Engineer: The target is 4,5-dioxygenase from Betaproteobacteria: MPLIYHAHVYFLPEQISTAETLHGVLSKTLPASCWMGDLIHREVGPHTQPMFEINFDENLLIEVRALLEAQRGGLSVLIHPELTDDVEAHTDSASWLGEELALKIYTLSRGE

The starting nanobody, numbered sequentially like the target, is: QVQLQESGGGLVQAGGSLRLSCAASGRTISTYAMGWYRQAPGKEREFVATISRSGLPRYADSVKGRFTISRDNAKNTVYLQMNSLKPEDTAVYYCAASVIGSASGRRSADFVDYWGQGTQVTVSS

A model of the two together, with the target as the first chain:
């Protein structure tokens, strides 16, 4: 089974226009098999800023990372695999584009 | 907005099995992480199982190995297969949906965006 990756593109309320523009560009440039959610305008789960999420197969990691690096501007991006150990996924197995943001790790579990 | 309706609850003897269903309407569940929570009388609602948008299941330790969550996006339905039931499993079971597709943070107070109405499961000794 291919490993699924997530990218989270964070924005502050004052950056909504930037996030909307990036979302629109990505809807046209991401590989067709990627899934992209709507902008979430609040902090949820481990995330400490509003964000939108992209899901994609591991085989697209190099391409998706390159697209995000080229197009994100000043927005921070978290990229991580989807693992049963959610702490590992968001720490040791995670990578960041731009500024690394704090995450609410205490909301995550390693096997539950 | 998505509406969630549970079914399949009932009375069962210890060691028995039940399958809960959660039918969604209004929106497709394909964009949500889905889950099951339960609340026994006098206790707080507790996490039972989640399944991410991509299909990764996670379980509370108390049900691991006995319960199986699954999703059928084509039928807009989520299931909880409950085997080897114990009296301690007696509770109202609630279906849940979250905009966090990974189901990360499923124990936080702000994780669930939409709740079902609940279905009673009673396990007699």
């Amino acid at each position: 089974m291919p490993l699924i990756y997530h990218a989270h593109v964070y924005f502050l309320p004052e950056q909504i226009s930037t996030a909307e523009t990036l979302h629109g560009v990505l809807s046209k440039t991401l590989p067709a098999s990627c899934w992209m959610g709507d902008l979430i305008h609040r902090e949820v789960g481990p995330h400490t800023q509003p964000m939108f999420e992209i899901n994609f197969d591991e085989n697209l990691l190099i391409e998706v990372r390159a697209l995000l690096e080229a197009q994100r501007g000043g927005l921070s991006v978290l990229i991580h695999p989807e693992l049963t150990d959610d702490v590992e996924a968001h720490t040791d197995s995670a990578s960041w584009l731009g500024e690394e943001l704090a995450l609410k790790i205490y909301t995550l579990s390693r096997g539950e | 907005q998505v509406q969630l309706q549970e079914s399949g609850g009932g009375l069962v003897q210890a060691g028995g099995s039940l399958r809960l269903s959660c039918a969604a309407s209004g929106r497709t569940i394909s964009t949500y992480a889905m889950g099951w929570y339960r609340q026994a009388p006098g206790k707080e609602r507790e996490f039972v199982a989640t399944i991410s948008r991509s299909g990764l299941p996670r379980y509370a330790d108390s049900v691991k190995g006995r319960f199986t969550i699954s999703r059928d996006n084509a039928k807009n339905t989520v299931y909880l297969q409950m085997n080897s039931l114990k009296p301690e499993d007696t509770a109202v079971y609630y279906c849940a949906a979250s905009v966090i597709g990974s189901a990360s943070g499923r124990r936080s107070a702000d994780f669930v965006d939409y709740w079902g109405q609940g279905t009673q499961v009673t396990v007699s000794s």

Analyst: All structures here, and every verdict on stronger, weaker or unchanged binding, are computed rather than measured.

Engineer: What does V99T+S104I do in the binder's CDR3? Val99 rests against the target's Ile40, and Ser104 against its Pro46.

Analyst: It probably ranks lower, so the start remains the working design. Thr99 only grazes target Trp35 and Ile104 finds no stable partner, although binder Ile100 takes over Ile40. Either substitution could be responsible.

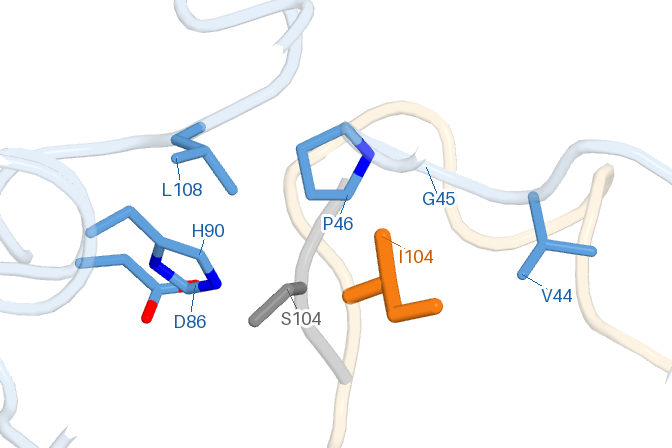
S104I near target Pro46, Asp86 and Leu108, with the old side chain gray, the new one orange and target residues blue. The close-ups each come from a single predicted structure, whose polar contacts are dashed; some don't hold up in repeat predictions, and the text doesn't count them.

Engineer: And S108P, where the CDR3 serine brushes target Gly45?

Analyst: Predicted binding is about the same, and the serine stays. Proline makes no lasting contact. Binder Ser104, Arg106 and Asp110 gain contacts with target Leu108, Thr107 and Gly45 respectively, without evident benefit.

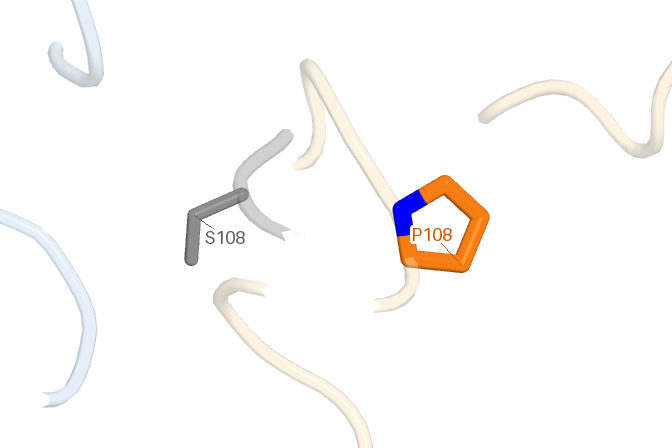
S108P, with the old binder laid onto the new pose and no target residue close enough to draw.

Engineer: What about Y59G+G101N? Tyr59 in CDR2 lightly touches target Gly111 and Glu112, and Gly101 in CDR3 grazes target Glu53.

Analyst: Predicted affinity falls sharply, with no reliable pose. Losing the tyrosine may loosen CDR2, or asparagine may crowd the interface, but this pair cannot separate the two.

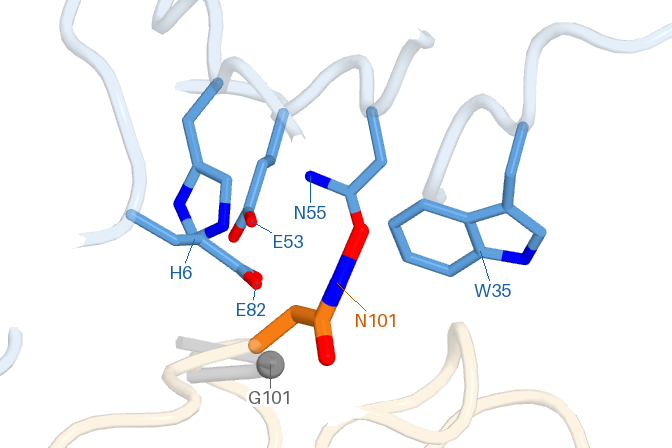
G101N among target His6, Trp35, Glu53, Asn55 and Glu82.

Engineer: Leu56 in CDR2 lies against target Glu82 and Leu83. How does L56K fare?

Analyst: It ranks far lower, and the binder cannot be placed with confidence. Despite the nearby glutamate, a flexible, charged lysine is probably a poor substitute for leucine's nonpolar packing.

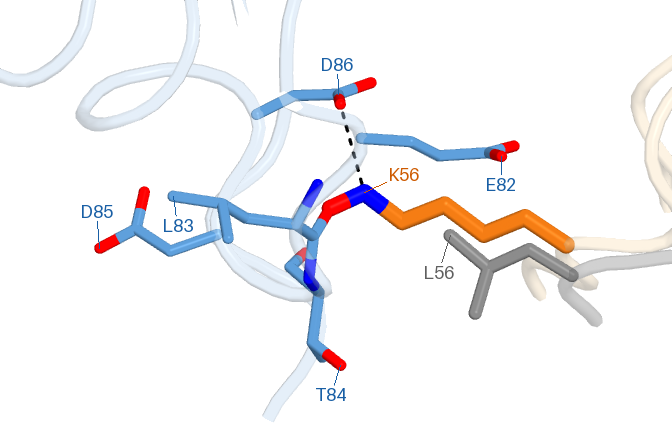
L56K beside the target stretch from Glu82 to Asp86.

Engineer: In CDR1, Thr31 leans on target Trp35. What happens with T31D?

Analyst: Predicted affinity rises, and this becomes the working design. Asp31 keeps the packing and adds a hydrogen bond to Trp35, whose indole NH suits a carboxylate. That plausibly outweighs the bond lost between binder Lys64 and the backbone of target Gly111.

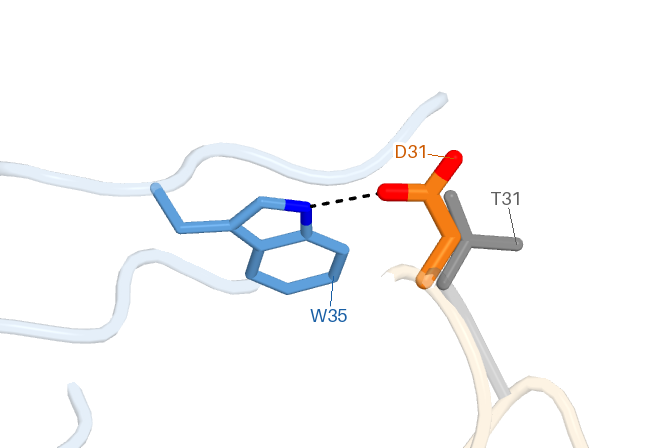
T31D beside target Trp35.

Engineer: What about G101R, at the glycine that skims target Glu53?

Analyst: It is computed to be strongly unfavorable, with no trustworthy pose. Arginine could complement the acid's charge, but there may be no room for it, or the loop may need glycine's backbone freedom.

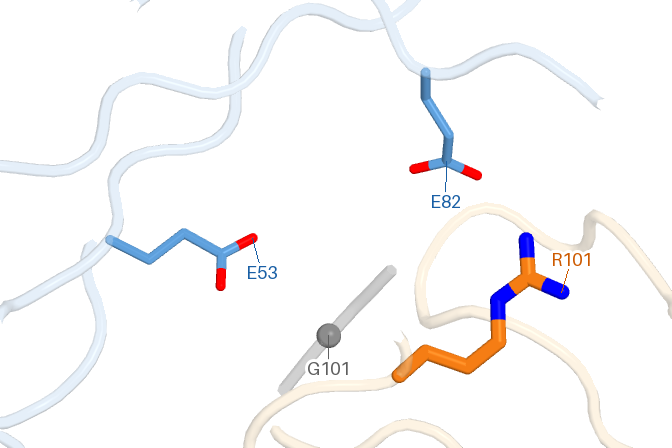
G101R laid onto the earlier design's pose, near target Glu53 and Glu82.

Engineer: Asp110 in CDR3 hydrogen-bonds through its backbone to target Arg42. What does D110Q do?

Analyst: Predicted binding is much weaker. Gln110 loses that bond and only brushes Arg42. Aspartate's negative charge may help hold this part of the loop near the arginine.

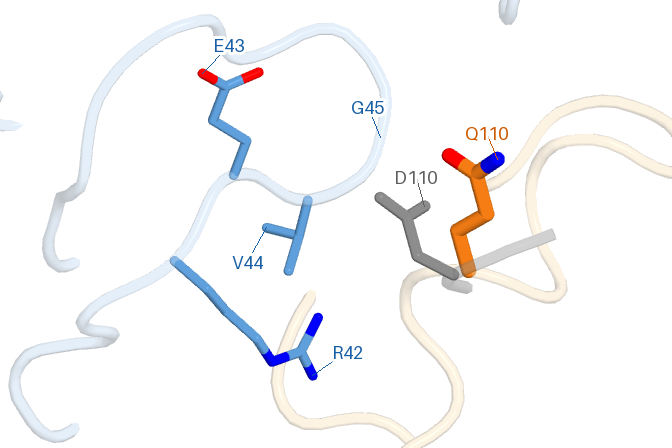
D110Q beside target Arg42, Glu43, Val44 and Gly45.

Engineer: And G101K, replacing the glycine next to target Glu53 with lysine?

Analyst: It ranks far lower and yields no dependable pose. As with arginine, the likely trouble is limited space or altered backbone geometry, which an opposite charge cannot repair.

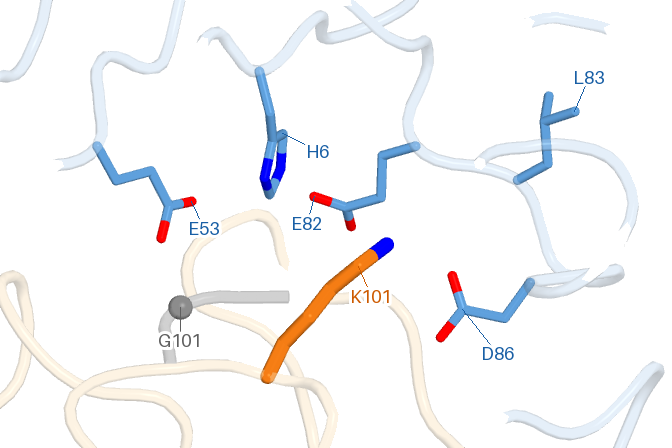
G101K laid onto the earlier design's pose, near target His6, Glu53 and Glu82.

Engineer: Binder Leu56 now rests on target Glu82. How does L56W compare?

Analyst: It is expected to hurt badly. Yet tryptophan reaches target Met1, Glu82 and Thr84, and binder Ser102 gains contacts with target His6 and Glu53. Binder Ser104 loses its hydrogen bond to target Asp86, so the bulky ring may shift the binder into a poorer fit.

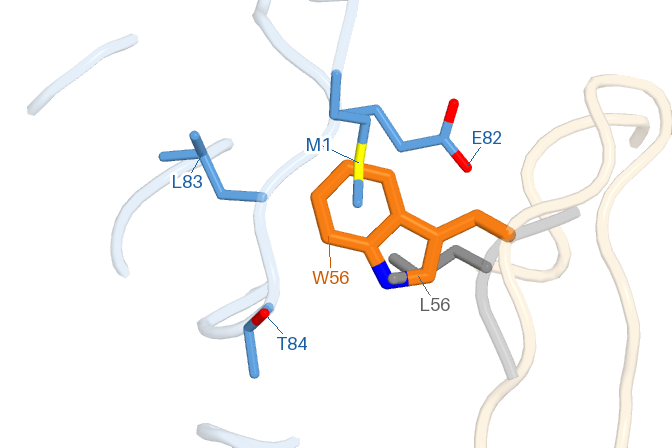
L56W among target Met1, Glu82, Leu83 and Thr84.

Engineer: What does S108P do with T31D present? Here the serine grazes target Gly45 and Thr107.

Analyst: Predicted binding is stronger, and S108P joins the working design. Proline itself has no steady partner, but binder Leu56 and Arg58 gain packing against target Leu83 and Asp86, and binder Asp110 bonds backbone to backbone with target Gly45. Binder Arg106 loses its bond to target Ser109. Proline may stiffen CDR3 in a useful shape, though the contacts don't clearly explain why it helps only in this background.

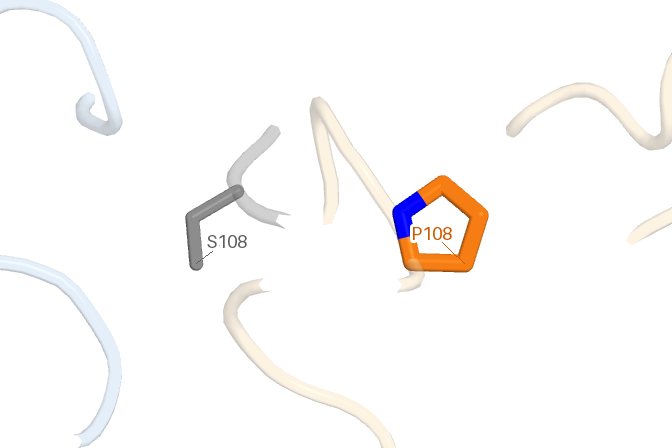
S108P, with the old binder overlaid on the new pose and no target residue within drawing range.

Engineer: Arg107 in CDR3 makes glancing contact with target Tyr106. What about R107I?

Analyst: Predicted affinity falls steeply. Isoleucine settles against target Thr107, and binder Arg106 gains hydrogen bonds to the target backbone at Tyr106 and Leu108. Those contacts don't account for the drop.

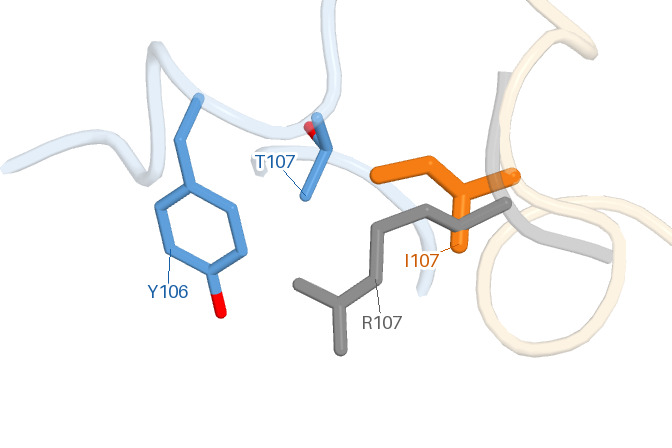
R107I beside target Tyr106 and Thr107.

Engineer: Phe111 in CDR3 covers target Gly45, Pro46 and Thr107. How does F111A rank?

Analyst: Lower. Alanine keeps no stable contact, presumably because a methyl group cannot span the surface the ring covers.

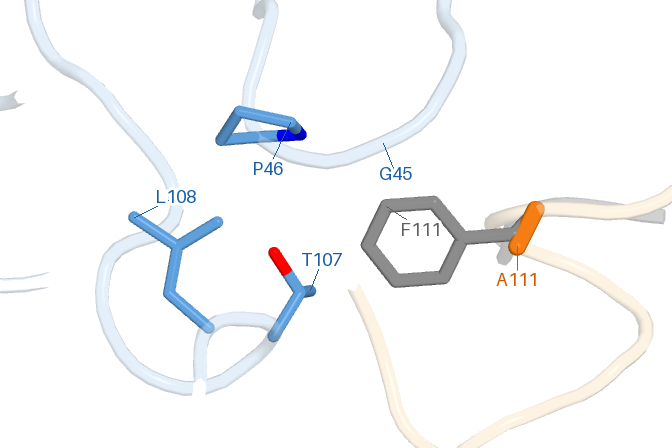
F111A near target Gly45, Pro46, Thr107 and Leu108.

Engineer: Binder Ser104 hydrogen-bonds to target Asp86 and sits against Leu108. What comes of S104R?

Analyst: It is computed to be very unfavorable. Arginine keeps Leu108 and forms a salt bridge with Asp86, while binder Ile100 gains target Ile40 and Met51. However, the Leu56, Arg58 and Asp110 contacts that the binder gained with S108P disappear. The long side chain seems to make its bridge at its neighbors' expense.

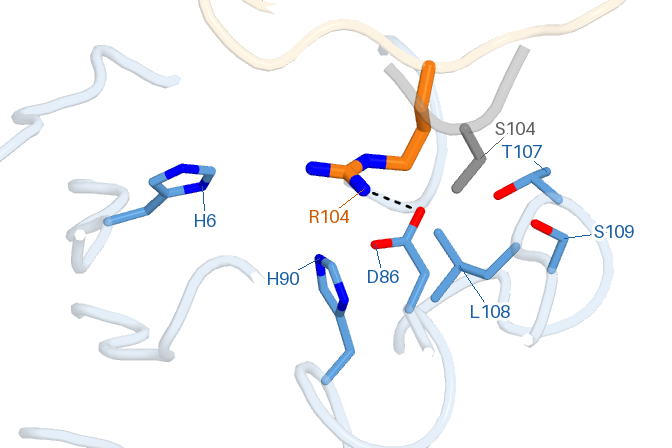
S104R near target Asp86, His90 and Leu108.

Engineer: And L56V, at the leucine nestled against target Glu82 and Leu83?

Analyst: Predicted binding is far weaker, with no convincing pose. Valine is nonpolar but shorter. Together with lysine and tryptophan, it suggests that this spot needs leucine's particular reach and shape.

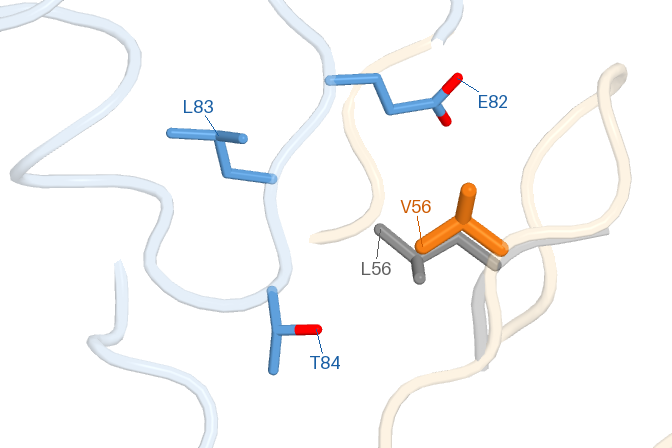
L56V beside target Glu82, Leu83 and Thr84.

Engineer: What about D110L+D113E in CDR3? Asp110 has its backbone bond to target Gly45 and touches Thr107, while Asp113 forms a salt bridge with target Arg42.

Analyst: The pair is expected to hurt. All those contacts survive, but binder Ser104 trades its bond to target Asp86 for one to the backbone of Thr107. That rearrangement may be the cost, though neither substitution can be singled out.

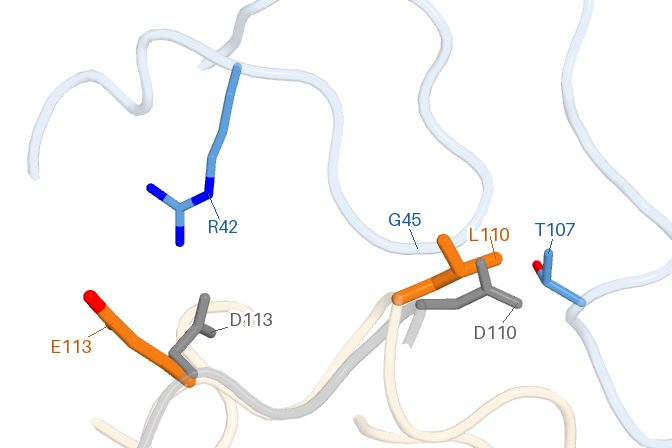
D110L+D113E near target Arg42, Gly45 and Thr107.

Engineer: How about I100S+R106I, also in CDR3? Ile100 lies against target Val44, and Arg106 skims target Thr107, Leu108 and Ser109.

Analyst: This mutant ranks higher and becomes the working design. Ser100 keeps Val44 and hydrogen-bonds to target Glu53, as does binder Ser102, while Ile106 only grazes Thr107. Binder Ser104 gains target Pro46, and binder Phe111 loses its packing. Hydroxyls pairing with the Glu53 carboxylate are a plausible reason, but neither substitution is isolated.

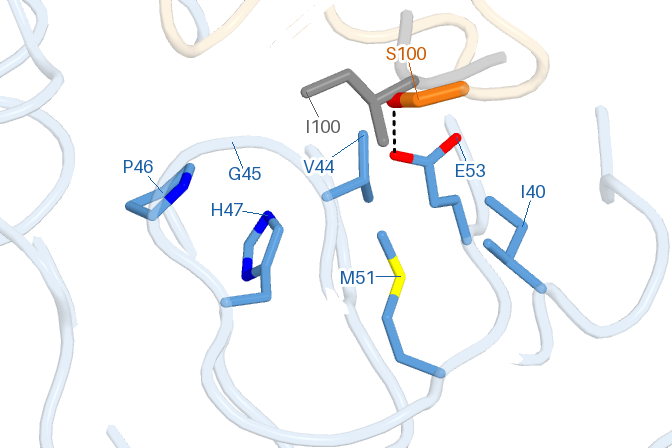
I100S near target Ile40, Val44, Met51 and Glu53.

Engineer: Gly105 in CDR3 lightly touches target Gly45, Pro46, Asp86, Thr107 and Leu108. What does G105T do?

Analyst: Predicted affinity falls. Threonine presses against Gly45, but binder Leu56 and Asp110 lose their packing with target Leu83 and Thr107. A branched side chain here may nudge the surrounding loops out of place.

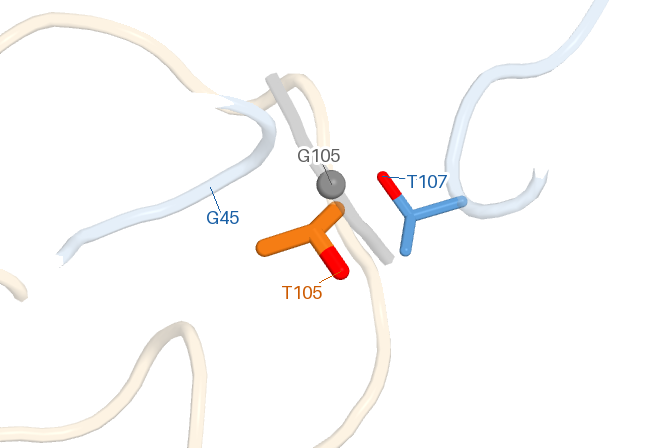
G105T beside target Gly45 and Thr107.

Engineer: Where does that leave the design?

Analyst: The best overall carries T31D+I100S+R106I+S108P. It ranks far higher than the start and has a confidently predicted interface.

Its sequence is: QVQLQESGGGLVQAGGSLRLSCAASGRTISDYAMGWYRQAPGKEREFVATISRSGLPRYADSVKGRFTISRDNAKNTVYLQMNSLKPEDTAVYYCAASVSGSASGIRPADFVDYWGQGTQVTVSS

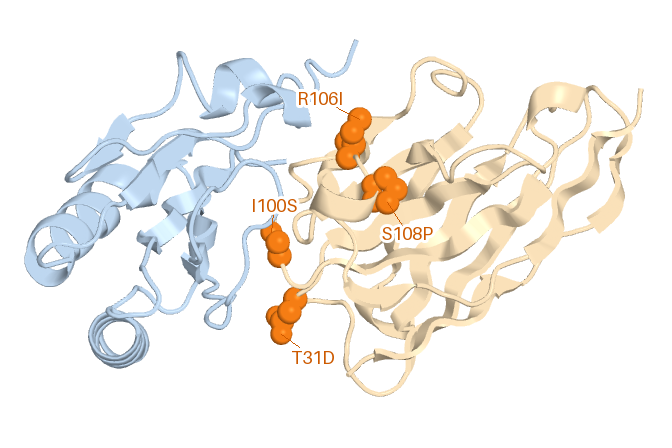
The final complex, with the target pale blue, the binder pale orange and side chains that differ from the start as orange spheres.

Engineer: What does this target want from a binder?

Analyst: The predictions favor small hydrogen-bonding residues facing its acids. Binder Ser52 and Ser54 meet target Glu82, and binder Ser104 meets Asp86. Target Glu53 takes bonds from the binder's Ser100, Ser102 and Gly101 backbone.

Around these, target Trp35 favors aspartate over threonine at binder position 31 and also supports binder Arg53. Nonpolar packing comes from binder Leu56 against target Glu82 and Leu83, and binder Val99 against Ile40. The binder's Arg58 and Asp113 supply salt bridges to the target's Asp86 and Arg42. In CDR3, the predictions also favor Pro108 in this background, and keeping Arg107, Asp110 and Phe111, although the ring's packing does not persist in the final model.

They argue against replacing binder Gly101 or Gly105, changing the size or charge of Leu56, or putting arginine at 104. An extra contact, even a salt bridge, is not expected to help if it disturbs the fit around it.